The target is ribosome maturation factor RimP from Prochlorococcus marinus subsp. pastoris: MDKECKSNLESLLQGVAKEFNLKIHSLDILTNQNPIIVKIIICKTNKDDITLDDCSRFNNPAISVIENSNLLNCSYVLEISSQGVSDELTSERDFKTFKGFPVNVELNQKNSQIKFLNGLLYEKSKDYLAINIKGKIKKIPFNEVLKVSLCTFKD

The starting design is a 92-residue minibinder: GKKPLPKGFTIRTRNYPKGLKNPEPEQERYLRKILKDFVEVDLSASIYVEEIKEILRQLPPGRPNIIEYEEDGKEYLLVRTPDGKFHLYERQ

Predicted structure:
Amino acid sequence: MDKECKSNLESLLQGVAKEFNLKIHSLDILTNQNPIIVKIIICKTNKDDITLDDCSRFNNPAISVIENSNLLNCSYVLEISSQGVSDELTSERDFKTFKGFPVNVELNQKNSQIKFLNGLLYEKSKDYLAINIKGKIKKIPFNEVLKVSLCTFKD
Amino acid sequence: GKKPLPKGFTIRTRNYPKGLKNPEPEQERYLRKILKDFVEVDLSASIYVEEIKEILRQLPPGRPNIIEYEEDGKEYLLVRTPDGKFHLYERQ
């Protein structure tokens, strides 16, 4: 896909987003994939959290716009991702919602060296944060936890 | 839905281009390829399933539709078949 074609598609999709008080943070078209992937990260203009209703309201009109534009002549995957202002988990709801997600845990170490742990979020209680590190559950006293953030990790 | 999404939450909708005349054979081939790696699970396995069903319901009728998404580190496919029924699959 050439640059003019991508720019035209982005303009059409920004129009859809604006109708629902959304903004396209980024648009990438992965043409080296089969099927082609149209990758879109959305956020709200007011910085509120994206909901599935927001994704639904954008997804189907976005498909209609892409199809009516005739800019793509092949099968494709529309990939829509939420963007947040912060990846930090802070509320009890966050820790329930993101159970099983990869997280980075920043520990409060008094020896002046900050330590980080990566794992899958298992649970949070009043007294501890539990994460799954390579199949083993590690419980960390919550008073030692400075910050918990969603992350992506490999291997 | 009214549930907050995790940051970086992703849905992937398989879409056919304008002019594709017979998507059912393509979707059948797609499903046969991926079903080796997936097992059908109860719809209640996913907390997002009802919202994803609604996305599929709003897509044009008369063809199978597939949405892929991740939840709790698990990969799901939600498939709407031509009879209007929903089937949820989880990658092994």

The site centers on an exposed strand edge. The binder's first strand, G8 to N15, pairs through its backbone with target Y76, L78, I80 and S82, while its second helix leans against the target helix carrying L52, S56 and N60. All structures and binding effects here are computed, not measured.

## Variant 1: T13->M

T13->M is evaluated for its effect on binding, and the prediction is unfavorable. In the binder's pairing strand, threonine hydrogen bonds to target N59 and touches target I63. Methionine keeps the I63 contact and the backbone pairing but gives up the N59 bond, which may contribute to the loss. The starting design remains the current lead.

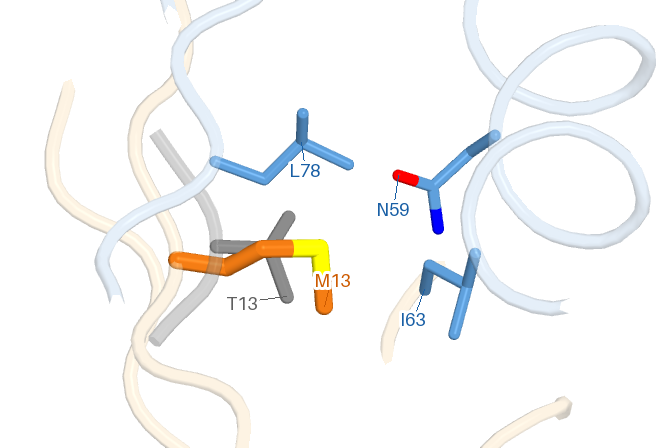
T13->M, with the old binder laid onto the new pose, the old side chain gray, the new one orange, and target N59, I63 and L78 blue. Here and below, any dashes link polar atoms that lie close in one sampled model; the discussion ignores those that don't recur across predictions.

## Variant 2: P17->M

Seemingly, the P17->M variant's predicted affinity is about that of the current lead. Just past the pairing strand, proline rests on target N73, C74 and S75. In a shifted pose, methionine covers N73 and C74 and bonds to S75 through its backbone, apparently an even trade. Proline stays.

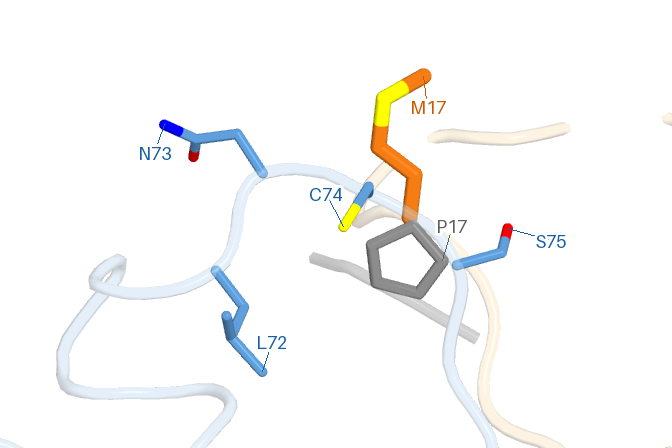
P17->M beside target L72, N73, C74 and S75.

## Variant 3: R12->A

The R12->A variant's modelled affinity probably sinks below the current lead's. Arginine reaches from the pairing strand across target V77 and forms a salt bridge with target E79. Alanine still touches E79 but has neither the charge nor the reach, a plausible reason for the drop.

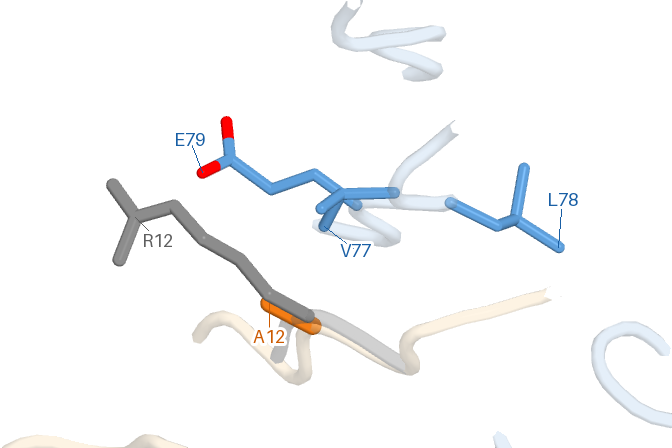
R12->A opposite target V77, L78 and E79.

## Variant 4: K18->Y

K18->Y is likely a wash for predicted binding. The loop lysine only grazes target E67 and N70, whereas tyrosine hydrogen bonds to target N70 and the L72 backbone and lies against N73. The pose shifts, however, and binder R12 loses its salt bridge, perhaps cancelling the gains. The mutation is dropped.

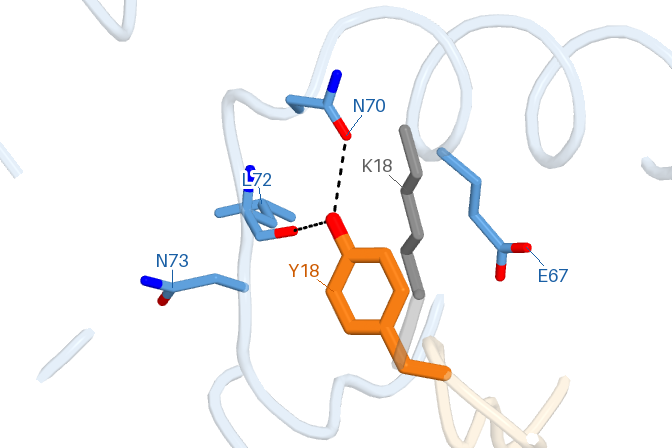
K18->Y among target E67, N70, L72 and N73.

## Variant 5: E26->S

In summary, E26->S is predicted to be a neutral change. Glutamate in the binder's first helix hydrogen bonds to target S75, and the shorter serine makes no lasting contact. That bond looks dispensable, though the current lead keeps E26.

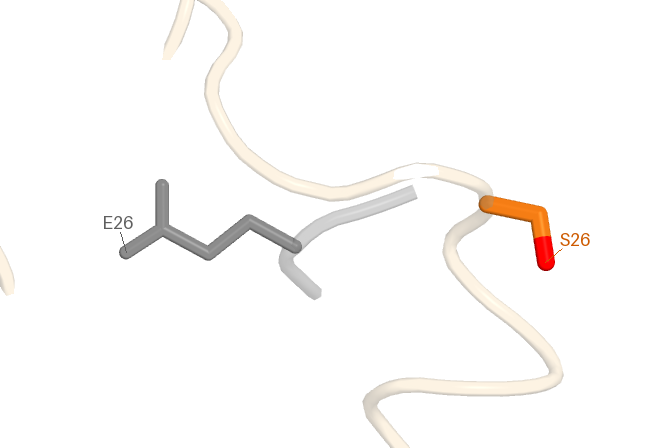
E26->S, with the old binder overlaid on the new pose and no target residue near enough to draw.

## Variant 6: P6->M, T10->Y, K18->Y

P6->M, T10->Y and K18->Y are evaluated together, and the computed call is unfavorable. Binder loop position 6 loses its backbone bond to target S82. Strand position 10 leaves target E79 and S81 for the V85 to D87 loop, and binder Y18 now meets target I63 and E67. The binder sits differently altogether, so no single mutation can be blamed.

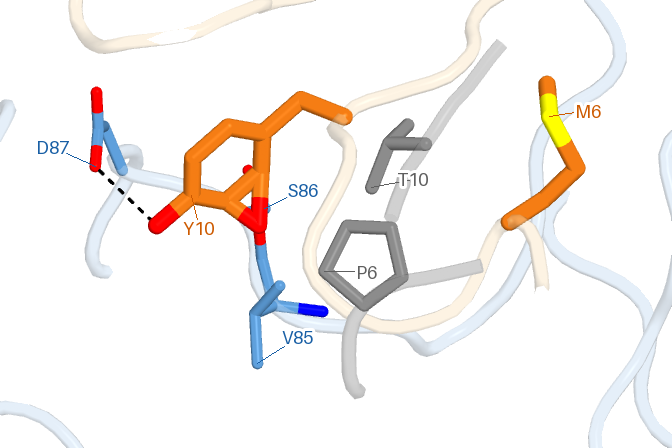
T10->Y and P6->M with target V85, S86 and D87, the old binder overlaid on the new pose.

## Variant 7: P4->N

Seemingly, the P4->N variant's predicted affinity is lower than the current lead's. This proline in the binder's N-terminal loop merely brushes target I50, and asparagine finds no stable partner. Neighboring binder L5 loses its hold on target I50 and T51, so the proline's rigidity may help position the loop.

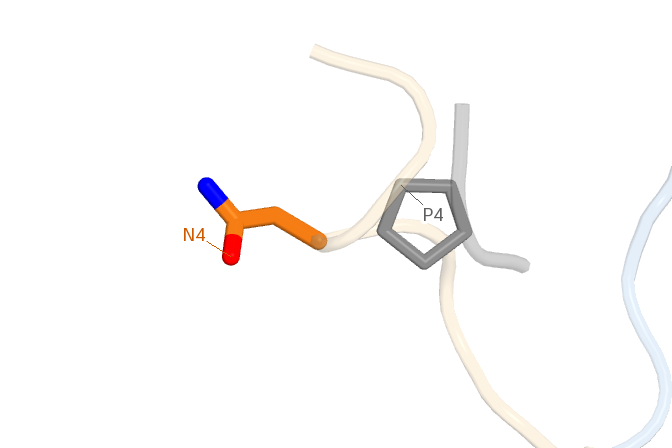
P4->N, with the old binder overlaid on the new pose and no target residue in drawing range.

## Variant 8: L5->P

The L5->P variant's modelled affinity probably rises above the current lead's. Leucine lies along target I50, T51 and L52, with a backbone bond to I50. Proline, which has no amide hydrogen to donate, settles instead on target F98 and L150 as the pose shifts. Binder K2 also reaches target F101, and binder K7 pairs with target D87. The loop's move onto this hydrophobic patch may explain the gain, and L5->P is carried forward.

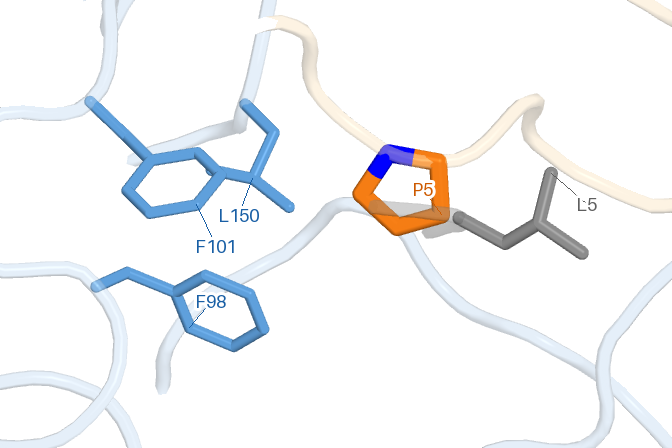
L5->P with target F98, F101 and L150, the old binder overlaid on the new pose.

## Variant 9: G8->N

G8->N is likely a slight improvement in predicted binding. At the start of the pairing strand, glycine skims target S82 and V85, and asparagine is just as tentative with target S82, G84 and D87. These contacts do not explain the small gain, but N8 joins the current lead.

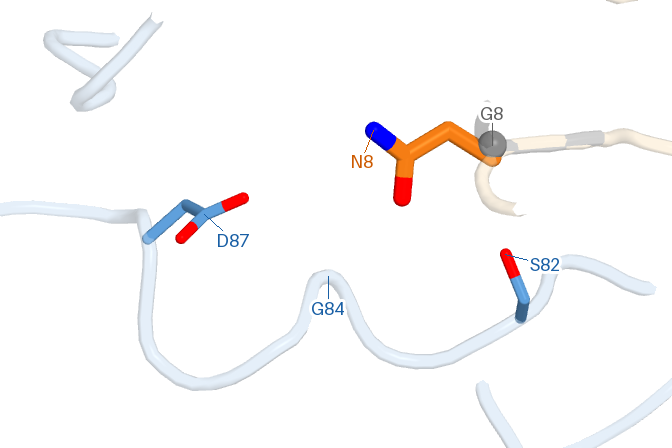
G8->N near target S82, G84 and D87, the old binder overlaid on the new pose.

## Variant 10: P5->L, P64->V

In summary, P5->L with P64->V is a predicted improvement. In the current lead, binder P5 no longer holds the target steadily, and the restored leucine only grazes target L52. Binder loop position 64 has no persistent contact before or after. The interface offers no clear explanation, and the two effects cannot be separated. Both mutations are kept.

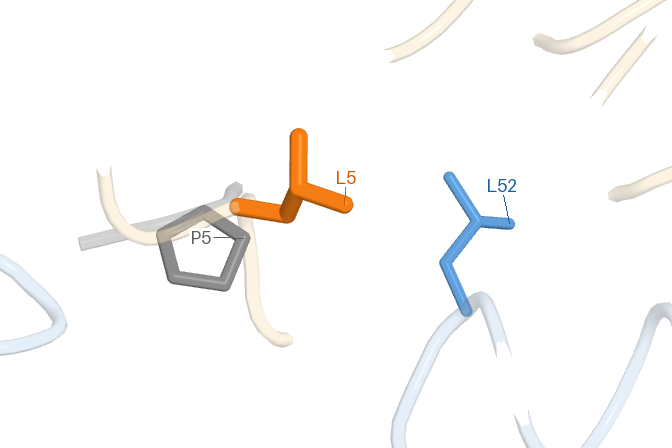
P5->L near target L52, the old binder overlaid on the new pose.

## Variant 11: P4->D, K7->S, Y48->F

P4->D, K7->S and Y48->F are evaluated as a set, and the prediction is neutral. Binder K7 by now forms a salt bridge with target D49, and serine gives that up while keeping the backbone bond to target S82. Binder positions 4, in the loop, and 48, in the second helix, have no firm contact either way. The set is left behind.

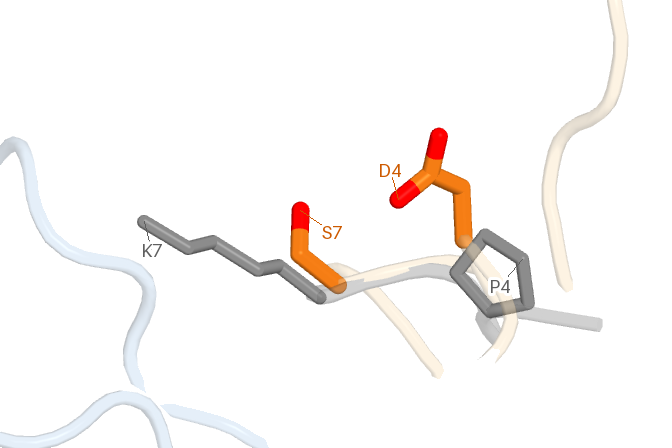
K7->S and P4->D, with the old binder overlaid on the new pose and no target residue close enough to show.

## Variant 12: R12->L, Q58->Y

Seemingly, the variant with R12->L and Q58->Y has lower predicted affinity than the current lead. Leucine still covers target V77 and E79 but cannot form the salt bridge. Tyrosine, in the binder's second helix, adds packing against target S56 and N60. Given the alanine result, the missing charge is the likelier culprit, although this pair does not isolate it.

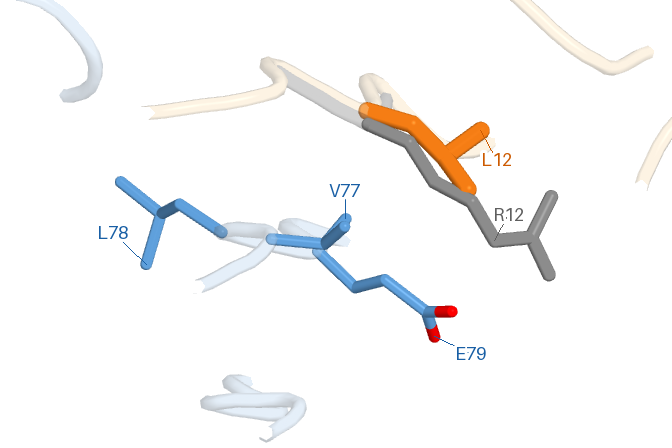
R12->L facing target V77, L78 and E79.

## Variant 13: T13->L

The T13->L variant's modelled affinity probably sinks far below the current lead's. Leucine contacts target I63 and L78 and keeps the backbone pairing, but the hydrogen bond to target N59 goes. The pose shifts, and binder K7 loses its bonds to target D49 and S82. A bulkier branched side chain may fit poorly between the target's strand and helix.

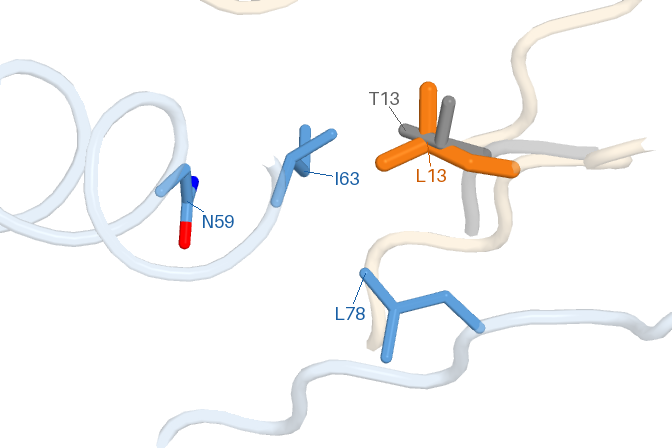
T13->L among target N59, I63 and L78.

## Variant 14: N8->Y, F9->T, R14->K

Together, N8->Y, F9->T and R14->K are likely a wash for predicted binding. Binder F9 nestles among target T51, L52, C55 and S82, a surface threonine hardly reaches. Along the same strand, tyrosine meets target G84, and lysine keeps target P35 while trading a bond to S75 for contact with V77. New contacts from binder K3 and P4 to the target's F98 and F101 patch may compensate for the lost ring. None of the mutations is kept.

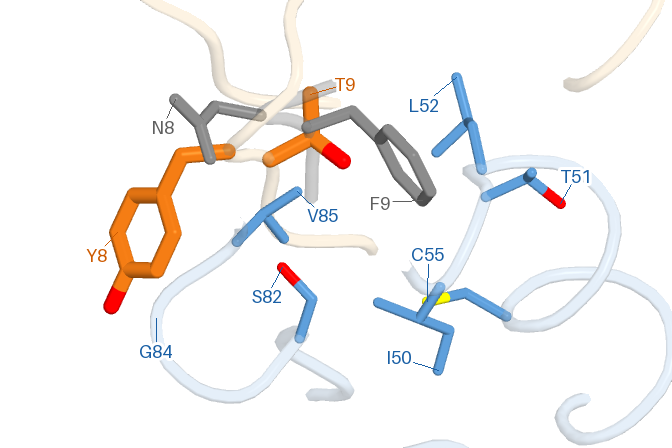
F9->T and N8->Y with target I50, T51, L52, C55, S82, G84 and V85.

## Variant 15: K7->R, R14->F, H87->Y

In summary, K7->R, R14->F and H87->Y together are a predicted improvement. Arginine keeps lysine's links to target D49 and S82, extends over target V85, F98 and L150, and bonds to the target S86 backbone. Its long stem and flat, charged tip plausibly suit this mixed surface. Phenylalanine retains target P35 and replaces the hydrogen bond to target S75 with packing. Position 87, in the binder's fifth strand, remains without a regular target contact. All three are carried forward, and the credit cannot be divided.

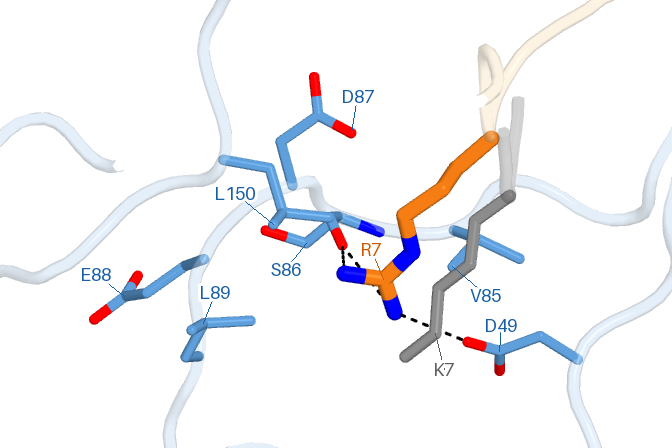
K7->R with target D49, V85, S86, D87, E88, L89 and L150.

## Variant 16: R12->V, I55->N

R12->V and I55->N are evaluated together, and the computed call is unfavorable. Valine touches target E79 but loses the salt bridge and the contact with target V77. Asparagine, in the binder's second helix, stays against target L52 and adds a bond to target S56. The result again fits a preference for arginine at 12, though putting a polar residue against L52 may also cost something.

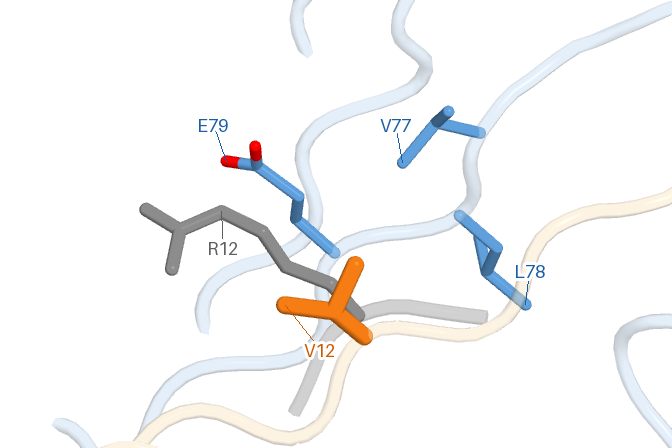
R12->V across from target V77, L78 and E79.

## Variant 17: A45->L

Seemingly, the A45->L variant's predicted affinity matches the current lead's. Neither side chain at this binder loop position engages the target consistently, so the extra bulk presumably buys nothing. Alanine stays.

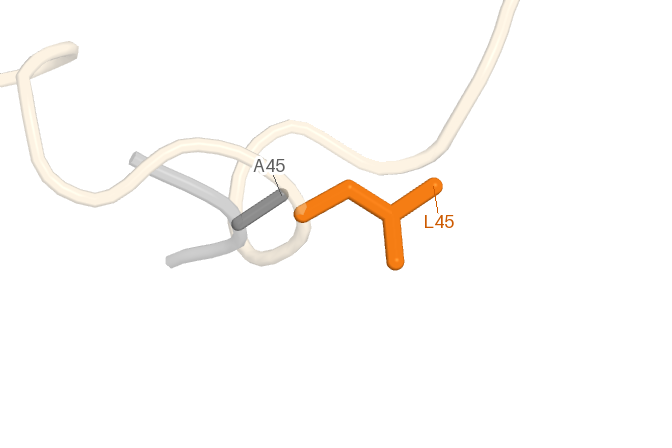
A45->L, with no target residue near enough to draw.

## Variant 18: T13->M

In this background, the T13->M variant's modelled affinity probably stays level with the current lead's. The hydrogen bond to target N59 is lost again, but methionine now lies against target N59, L78 and I80 in place of I63. Its flexible chain may recover through packing what it could not in the starting design. Threonine is retained.

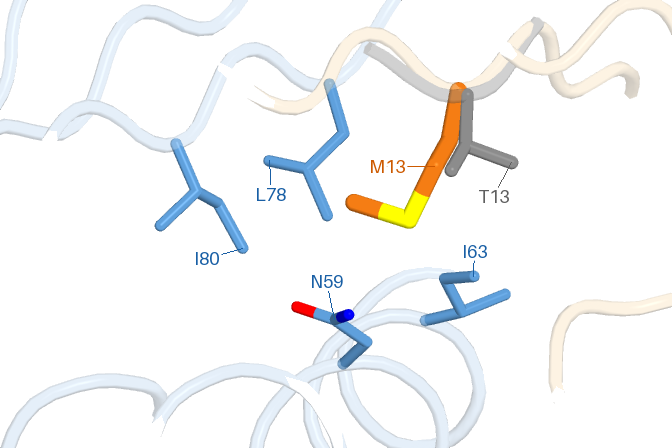
T13->M among target N59, I63, L78 and I80.

## Variant 19: F14->L, Q58->Y

F14->L with Q58->Y is likely a wash for predicted binding. Leucine keeps target P35 but lets go of target S75. Tyrosine exchanges a hydrogen bond to target S56 for packing against S56 and N60. Neither mutation is adopted.

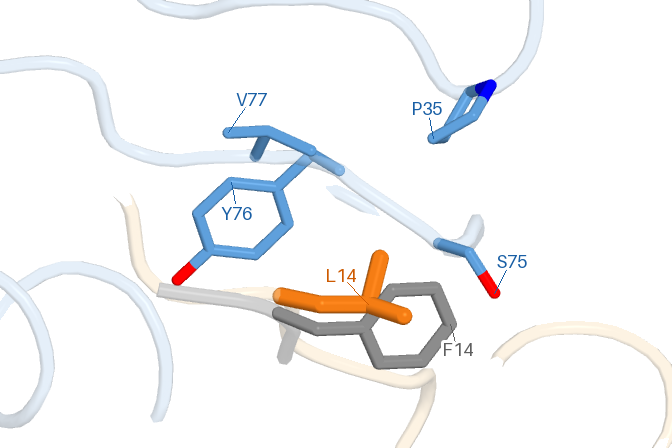
F14->L beside target P35, S75, Y76 and V77.

## The final design

The best design is variant 15, predicted to bind far better than the start: GKKPLPRNFTIRTFNYPKGLKNPEPEQERYLRKILKDFVEVDLSASIYVEEIKEILRQLPPGRVNIIEYEEDGKEYLLVRTPDGKFYLYERQ

It carries K7->R, G8->N, R14->F, P64->V and H87->Y, with leucine restored at position 5, and its interface is modelled with confidence.

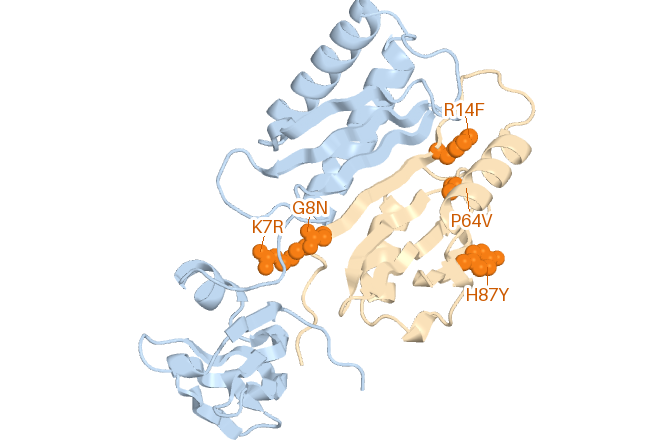
The final complex, with the target pale blue, the binder pale orange and the side chains that differ from the start as orange spheres.

## What RimP wants from a binder

The predictions favor a strand paired along target Y76 to S82, with binder F9 and I11 supplying hydrophobic side chains to target L52 and C55, and a small polar T10 bonding to target S81. The clearest preference is for a long, positive side chain at binder 12, opposite target E79. Every variant replacing that arginine fares worse, although one that keeps it loses the salt bridge without a net penalty. At binder 13, the small hydrogen-bonding threonine is the safest choice. Leucine is best avoided, and methionine is at most tolerated.

Around the strand, the favored combination has arginine at binder 7, spanning target D49 and the V85, F98 and L150 patch, asparagine at 8, and a hydrophobic residue at 14 against target P35. The evidence for 7 and 14 comes only from combined mutations, and even F9 is replaceable in one combination. Larger side chains at binder 17, 18 or 45 bring no predicted gain on their own, so the predictions favor preserving the strand's fit over simply adding bulk at the periphery.